# Recognizing a Helical Surface on an XRE-Family Regulator: A Minibinder Case Study

The target was a transcriptional regulator of the XRE family from *Dyadobacter*, possibly a single domain of it. Proteins of this family typically bind DNA through a helix-turn-helix. The binder was a 76-residue minibinder.

Target sequence: MDTLRYKVIRNFEQYNNYCNELIQMLESENPDQYEEEIDLLTVLIEHYDAENTIFKGEFDPVELLKSLMKDHQMKAKDIAELLNVSKGYVSEILNYKKGMSKDVIRKLATRFAMRQEAFNKPYRLEGERMMVEEENAVAQQTVLS

Starting binder sequence: MNTKDFQKLMEEYGGDYKALKAIVKMMAEQYGVSYKDAAMQLTVLKLFAERGRVDFDEEQKKAIERLIDYFEKEAQ

The two are predicted to dock like this:
Amino acid sequence: MDTLRYKVIRNFEQYNNYCNELIQMLESENPDQYEEEIDLLTVLIEHYDAENTIFKGEFDPVELLKSLMKDHQMKAKDIAELLNVSKGYVSEILNYKKGMSKDVIRKLATRFAMRQEAFNKPYRLEGERMMVEEENAVAQQTVLS
Amino acid sequence: MNTKDFQKLMEEYGGDYKALKAIVKMMAEQYGVSYKDAAMQLTVLKLFAERGRVDFDEEQKKAIERLIDYFEKEAQ
Repeated sequence: MDTLRYKVIRNFEQYNNYCNELIQMLESENPDQYEEEIDLLTVLIEHYDAENTIFKGEFDPVELLKSLMKDHQMKAKDIAELLNVSKGYVSEILNYKKGMSKDVIRKLATRFAMRQEAFNKPYRLEGERMMVEEENAVAQQTVLS
Repeated sequence: MNTKDFQKLMEEYGGDYKALKAIVKMMAEQYGVSYKDAAMQLTVLKLFAERGRVDFDEEQKKAIERLIDYFEKEAQ
């Protein structure tokens, strides 16, 4: 058991090491010499992938906007100029106090050279988040009844 | 990398490379995945697709290759 070449993957570091080994074998001059190792590593990596949900693909448009602002070194005033609105209006968008109108979505998509679908996803605003938290707290109390 | 979740992402954003890159970059940063590790995991996914283990069309395969190249360059 302690002498097994490959073991069930239990952590991210082991996963990455096995991925790197698989790449090296598949890109080698003669991958066929590693056929059994490739098959085993493939099974182990696929098993780990199926049970781990890193990169779920869930995000909201405000998170994306903040990430793009960081990448492009843009401040709220730069977004306000782009959108032809006040800096306060941009602050309300960034703090989930206001949603993104169709016009805001179009201008952001154009500026960052993306399709509107990147920004046109439903997400909760500050008031909605507070209501959900209150409902969850009440539900927790009623479970004891 | 969960292949079903990434397939959904590719279906929705694979035809919009700038959006795809921004989203994958944002997610790697949120989950503490280095750009080097992101490139490596995407390379495994590409190799799985070449071996018929994951079904991507040609446009999606090209987008994955562009992402790998981006993350490898940014990791330097």

All structures and outcomes described here were computed, not measured in a laboratory.

The site combined helical faces with a loop. Target residues F12, Y15, N16, C19, I23 and L26 formed one stretch, part greasy and part polar. Target loop residues T53 to F59 offered two aromatic rings, F55 and F59, and exposed backbone. Beyond them lay target residues A113, M114, R115 and K121. Acidic D49 and E46 and basic K70 and K121 added charge.

In the starting design, the binder's N-terminus sat near target D49 and F55, its helix 2 crossed F59 and M114, and its helix 3 ran along N16, C19 and I23. This design was the first reference. Each trial changed two binder residues in the current reference.

## Trial 1: N2K and I23Y

Binder N2, in the N-terminal loop, used its side chain to hydrogen-bond the backbone of target D49. Binder I23, on helix 2, rested against target F59. The edits made them lysine and tyrosine.

The edited design was expected to be a weaker binder, so the reference stayed. K2 still lay against D49 but lost the hydrogen bond, while Y23 kept its contact with F59. The lost polar link may have contributed, though the two edits were not separated.

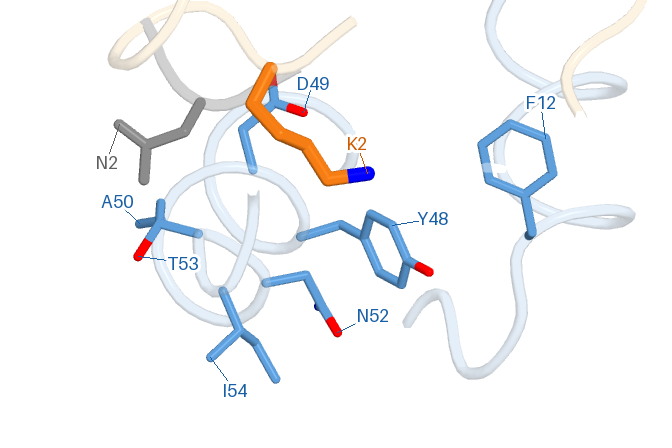
Close-up of N2K, with the old side chain in gray, the new one in orange and target residues, including D49, N52 and I54, in blue. These views use one predicted model apiece and draw its polar contacts as dashes; some don't hold up in repeat predictions, and the text doesn't count them.

## Trial 2: Y17F and M40L

Binder Y17, on helix 2, had no steady contact with the target. Binder M40, on helix 3, lay against target N16, C19 and N20. They became phenylalanine and leucine.

This version was expected to be a stronger binder and became the reference. F17 remained without target contact; L40 kept all three neighbors and added I23. That extra greasy contact is a plausible reason for the gain, but Y17F was not tested alone.

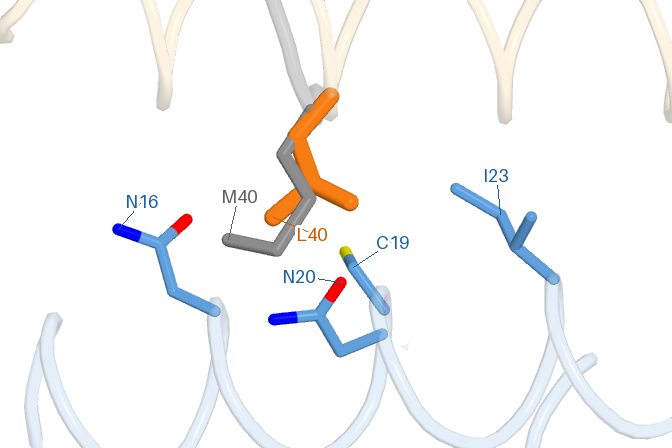
Close-up of M40L with target residues N16, C19, N20 and I23.

## Trial 3: D37Y and L47Y

Both positions were on binder helix 3. D37 hydrogen-bonded target N16, and L47 sat against target I23 and L26. Each was changed to tyrosine.

The prediction was a weaker binder, and the reference was kept. Y37 left N16 for F12, Y15 and I54, with a side-chain hydrogen bond to the backbone of N52. Y47 held its greasy contacts and gained a hydrogen bond to E27. Meanwhile, binder M1 and N2 lost their hydrogen bonds to Y15 and D49. New contacts may not have repaid those losses.

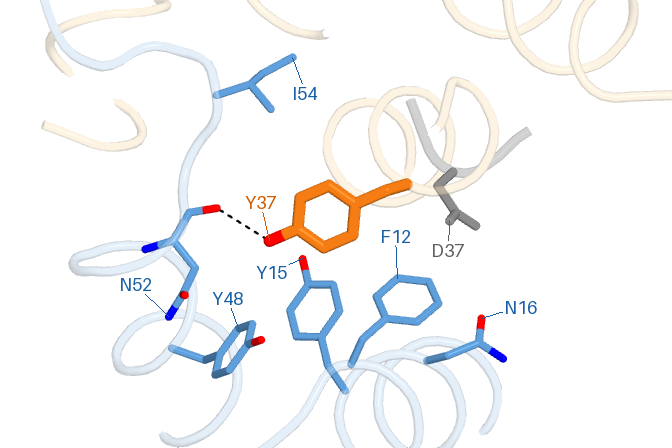
Close-up of D37Y with target residues including F12, Y15, N16, N52 and I54.

## Trial 4: T3I and D37Y

Binder T3, near the start of helix 1, had no steady target contact, while D37 again hydrogen-bonded N16. The edits were isoleucine at 3 and tyrosine at 37.

Again the design was expected to be a weaker binder than the reference, which did not change. I3 made only marginal contact with target E46. Y37 again moved to F12, Y15 and I54, this time without a hydrogen bond, and binder N2 and R51 lost theirs. Fewer polar links fit the result, but do not assign it to either edit.

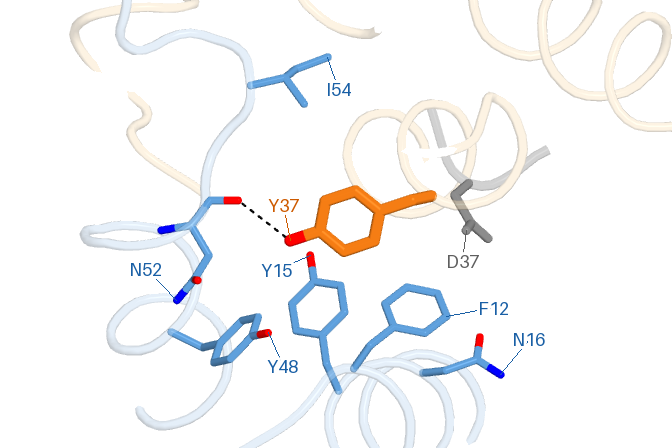
Close-up of D37Y with target residues including F12, Y15, N16 and I54.

## Trial 5: L40Q and Q41R

On binder helix 3, L40 touched target N16, C19, N20 and I23, and its neighbor Q41 lay against F12 and Y15. Glutamine replaced the first, arginine the second.

A weaker binder was predicted, leaving the reference in place. Q40 hydrogen-bonded N16 and N20 but gave up I23. R41 formed a salt bridge with D49 and left the two aromatic residues. The likely cost was greasy contact traded for polar contact, at one position or both.

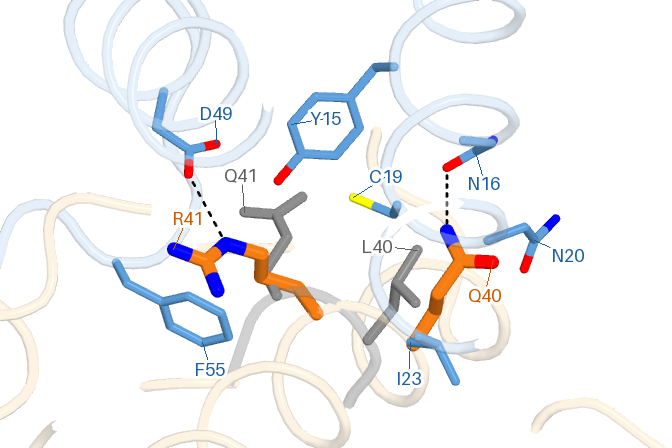
Close-up of L40Q and Q41R with target residues including Y15, N16, C19, N20, I23 and D49.

## Trial 6: K4L and K18E

Binder K4, on helix 1, had no steady target contact; K18, on helix 2, sat against target A113. They became leucine and glutamate.

The pair was expected to be a stronger binder, and was carried forward as the reference. L4 now reached D49, and E18 touched both A113 and M114. Nearby, binder N2 gained contacts with Y15 and D49 and a side-chain hydrogen bond to the backbone of N52, although M1 lost its own hydrogen bonds. A better-seated N-terminus may explain the gain; the share due to each edit is unknown.

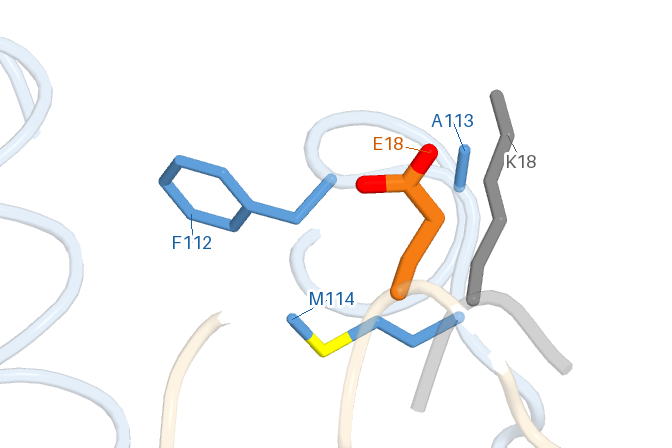
Close-up of K18E with target residues F112, A113 and M114.

## Trial 7: E12A and D37Y

Binder E12, on helix 1, formed a salt bridge with target K121, despite sitting near like-charged E58. D37 still hydrogen-bonded N16. Alanine and tyrosine took their places.

The result was predicted to be a far weaker binder, and the reference held. A12 was too short for the salt bridge and only skimmed M114, R115 and A118. Y37 touched N16 without the hydrogen bond. Binder D5, K8 and Y13 also lost hydrogen bonds to the target loop. Losing the charge pair probably mattered, but Y37 was changed too.

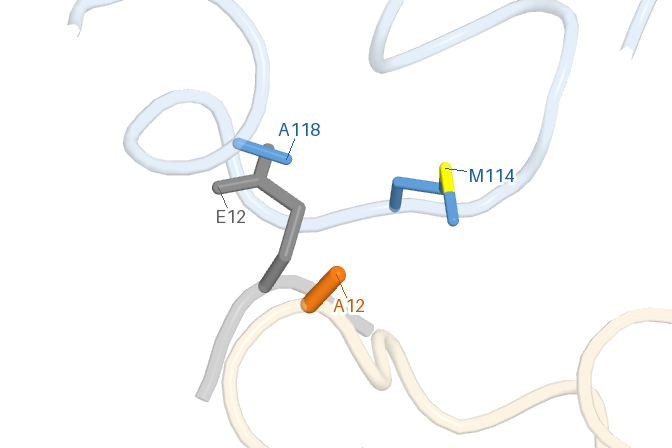
Close-up of E12A, with the old binder laid onto the new pose and target residues M114 and A118 shown.

## Trial 8: D16A and D37L

Binder D16, in the loop before helix 2, touched target M114 and R115, and its side chain hydrogen-bonded the backbone of R115. D37 kept its link to N16. The edits were alanine and leucine.

This design was expected to be a far weaker binder, so the reference survived. A16 retained only M114, while L37 retained contact with N16 but no hydrogen bond. Both edits removed an acidic, hydrogen-bonding side chain, which is the simplest likely reason.

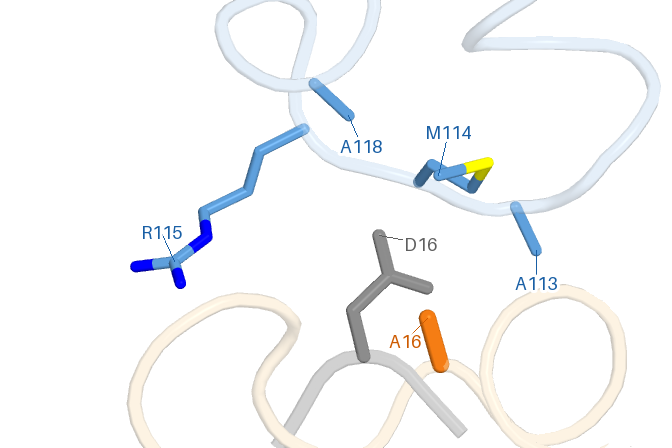
Close-up of D16A with target residues A113, M114, R115 and A118.

## Trial 9: D37Y and L47Y

The pair from trial 3 was tested in the newer reference. There D37 hydrogen-bonded N16, and L47 lay against target I23, L26 and E27.

This time the design was expected to be an equally strong binder, and the reference was retained. Y37 touched F12 and N16; Y47 kept its neighbors and added a hydrogen bond to E27. Binder V33 lost F12, and L40 lost N16. Gains and losses may have roughly cancelled, showing that the background can alter a pair's effect.

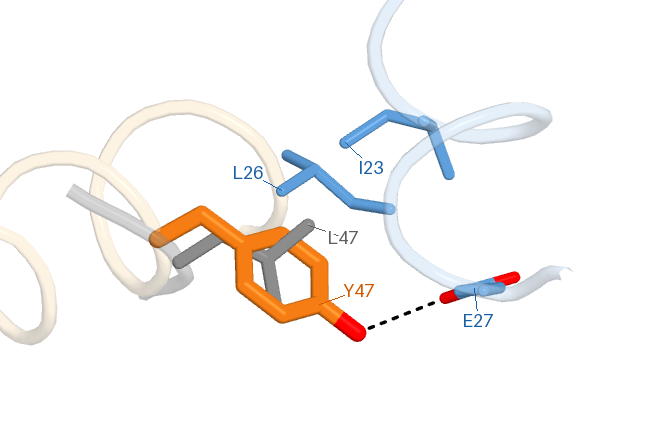
Close-up of L47Y with target residues I23, L26 and E27.

## Trial 10: N2P and A19I

Binder N2 now touched Y15 and D49, and its side chain hydrogen-bonded the backbones of D49 and N52. A19, on helix 2, sat against M114. Proline and isoleucine were introduced.

A far weaker binder was predicted, and the reference remained. P2 touched only I54, while I19 shifted from M114 to A118. Binder T3 lost its hydrogen bonds to Y15, and L4 lost D49. Proline's side chain cannot hydrogen-bond as asparagine's does, a likely part of the loss; the bulkier I19 may also have contributed.

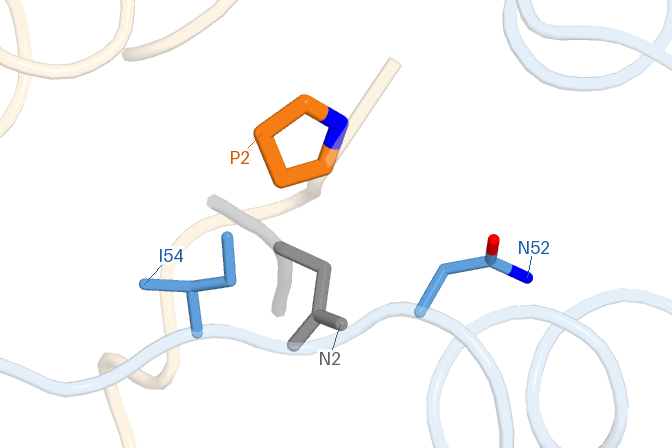
Close-up of N2P, with the old binder laid onto the new pose and target residues N52 and I54 shown.

## Trial 11: M26A and L47Y

Binder M26, on helix 2, lay against target F59 and S67; L47 covered I23, L26 and E27. They became alanine and tyrosine.

No real change in binding was expected, and the reference stood. A26 made only slight contact with F59 and S67. Y47 preserved its contacts and again hydrogen-bonded E27. Apparently this combination was tolerated, although one edit could have masked the other.

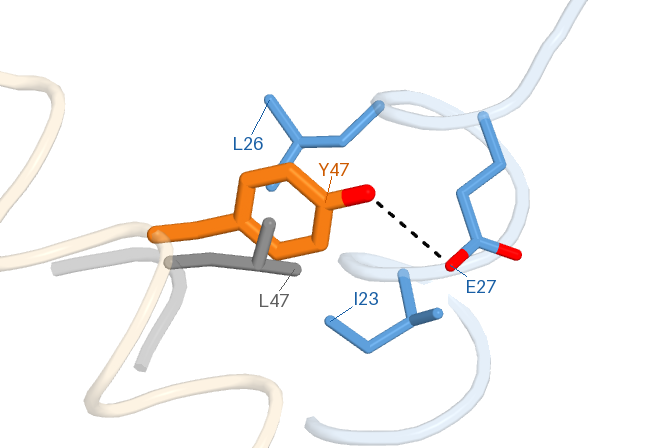
Close-up of L47Y with target residues I23, L26 and E27.

## Trial 12: L4E and D5Y

On binder helix 1, L4 touched D49. Its neighbor D5 hydrogen-bonded T53 and the backbones of I54 and F55. The edits placed glutamate at 4 and tyrosine at 5.

The outcome was a weaker predicted binder, with no change of reference. E4 lost contact with D49, as like charges would favor. Y5 reached F55, K56 and the backbone of G57, but gave up D5's hydrogen bonds. Either loss could have contributed.

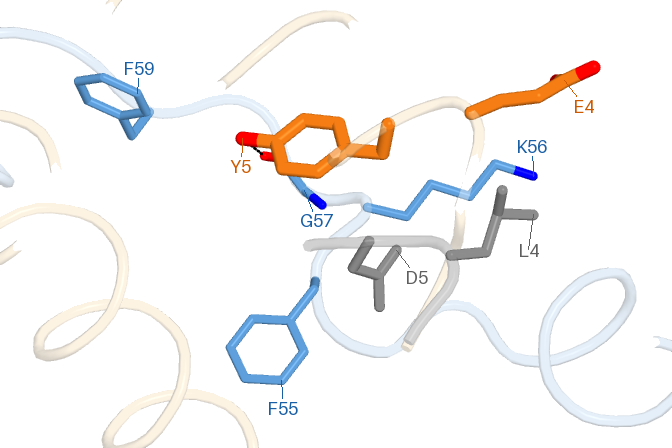
Close-up of L4E and D5Y, with the old binder laid onto the new pose and target residues F55, K56, G57 and F59 shown.

## Trial 13: L9I and M26A

Binder L9, on helix 1, rested against target F55, and M26 touched F59 and S67. Isoleucine and alanine replaced them.

The design was expected to be a stronger binder and became the new reference. I9 kept F55, and A26 kept F59 but not S67. Elsewhere on helix 2, the backbone of A22 hydrogen-bonded S67, and E29 formed a salt bridge with K70. The smaller A26 may have made room for such contacts, but L9I cannot be excluded as a contributor.

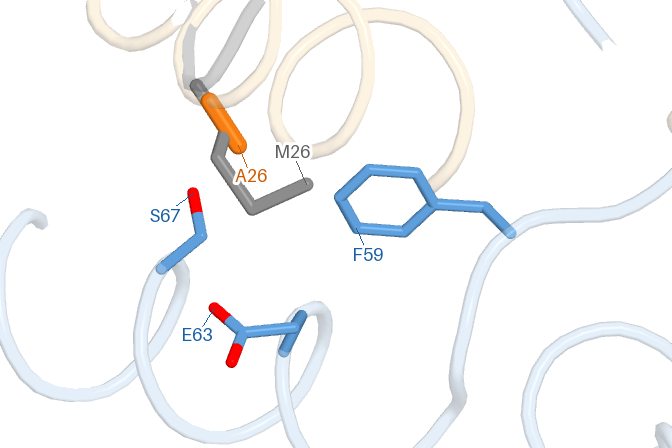
Close-up of M26A with target residues F59, E63 and S67.

## Trial 14: L4E and Y13A

L4 now touched D49 and T53. Binder Y13, on helix 1, lay against F59, A118 and K121, and its side chain hydrogen-bonded the backbone of F59. Glutamate and alanine were substituted.

This was predicted to be a far weaker binder, so the reference was unchanged. E4 had no steady contact, A13 made only glancing ones with A113 and M114, and the binder shifted on the target. Loss of a large aromatic side chain is a likely contributor, alongside the loss at L4.

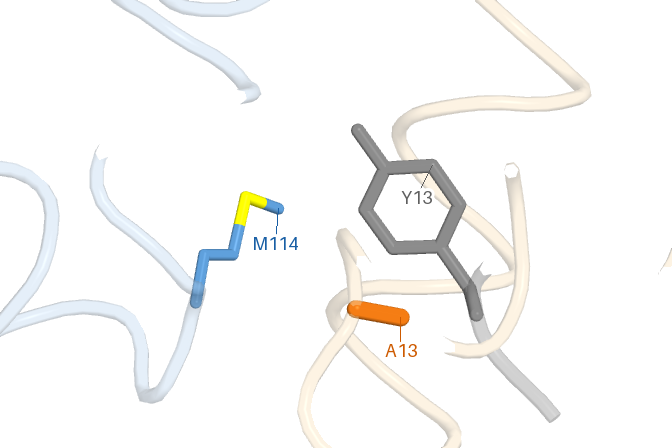
Close-up of Y13A, with the old binder laid onto the new pose and target residue M114 shown.

## Trial 15: E12G and D16I

E12 held its salt bridge with K121, and D16 its hydrogen bond to the backbone of R115. Glycine and isoleucine replaced these two acids.

The change was expected to give a far weaker binder; the reference was kept. G12 touched nothing steadily, and I16 retained only M114. The loss of two polar anchors fits the size of the drop, without dividing it between them.

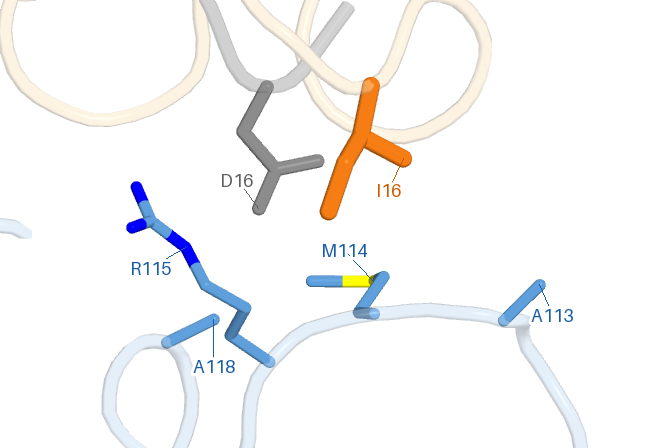
Close-up of D16I with target residues A113, M114, R115 and A118.

## Trial 16: L4K and L40M

L4 touched D49 and T53, while L40 covered N16, C19, N20 and I23. The edits restored the starting design's lysine and methionine.

A far weaker binder was predicted, and the reference persisted. M40 kept all four neighbors, but K4 had no steady contact, and binder N2 and T3 lost some of theirs. The contacts therefore point more toward position 4, though they do not prove it.

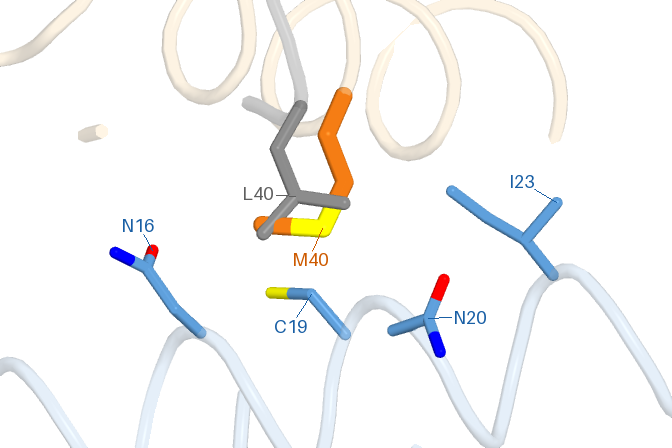
Close-up of L40M with target residues N16, C19, N20 and I23.

## Trial 17: E12A and V33A

E12 was paired with K121, and binder V33, in the loop before helix 3, touched F12. Both became alanine.

The design was expected to be a far weaker binder, leaving the reference as it was. A12 made only faint contacts, A33 made none that were steady, and the binder shifted. Losing the salt bridge and a greasy contact together is a reasonable explanation.

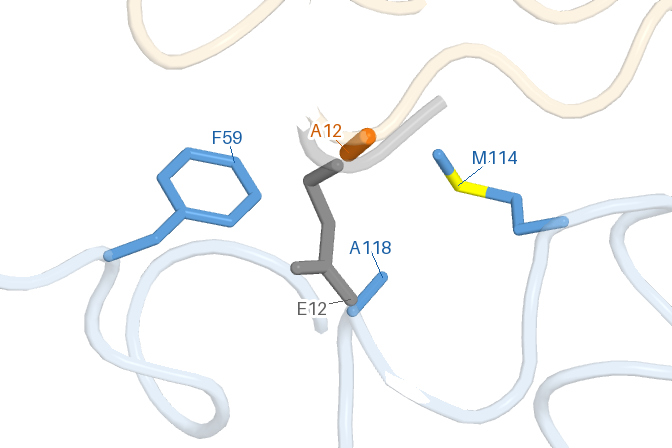
Close-up of E12A, with the old binder laid onto the new pose and target residues F59, M114 and A118 shown.

## Trial 18: Y13V and I23K

Y13 held F59, A118 and K121, and I23 also rested against F59. Valine and lysine were introduced.

The prediction was a weaker binder, and the reference remained in place. Neither new residue made steady contact, and binder N2, D5 and K8 lost hydrogen bonds. Reduced cover over F59 probably contributed.

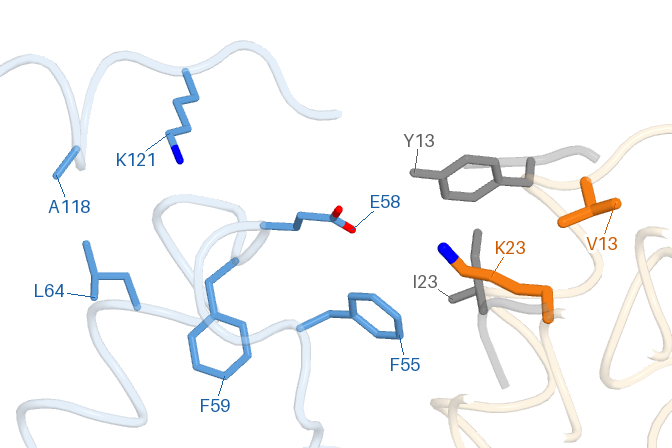
Close-up of Y13V and I23K with target residues including F55, F59, L64, A118 and K121.

## The Final Design

The overall best was the design from trial 13, carrying Y17F, M40L, K4L, K18E, L9I and M26A. It was expected to be a far stronger binder than the start, with a confidently modelled interface.

Final binder sequence: MNTLDFQKIMEEYGGDFEALKAIVKAMAEQYGVSYKDAALQLTVLKLFAERGRVDFDEEQKKAIERLIDYFEKEAQ

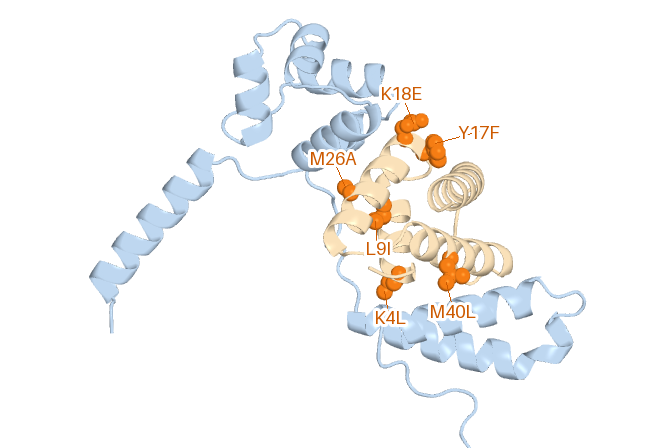
The whole final complex, with the target in pale blue, the binder in pale orange and the side chains that differ from the start as orange spheres.

## What This Target Wants from a Binder

The predictions favor a polar N-terminal anchor. Binder N2 suited the backbones of target D49 and N52, and neither lysine nor proline matched it in the pairs tried. Next to it, leucine at 4 was favored: designs with glutamate or lysine there lost its contacts and ranked lower.

They also favor acids at binder positions 12 and 16, facing target K121 and the backbone of R115. Every pair that removed either acid was predicted to be far weaker. Tyrosine at 13 and a greasy residue at 23 suited F59; small or charged replacements there are best avoided.

On helix 3, leucine at 40 suited the pocket around C19 and I23, while glutamine gave up I23. D37 is the safer choice beside N16, since its replacements ranged from neutral to far weaker. Position 47 accepted leucine or tyrosine in the later reference, and alanine at 26 was compatible with the best design.

Because edits came in pairs, these are leanings rather than isolated effects. Overall, the predictions favor keeping greasy cover over F59 and I23, keeping the polar anchors, and not trading either for new contacts elsewhere.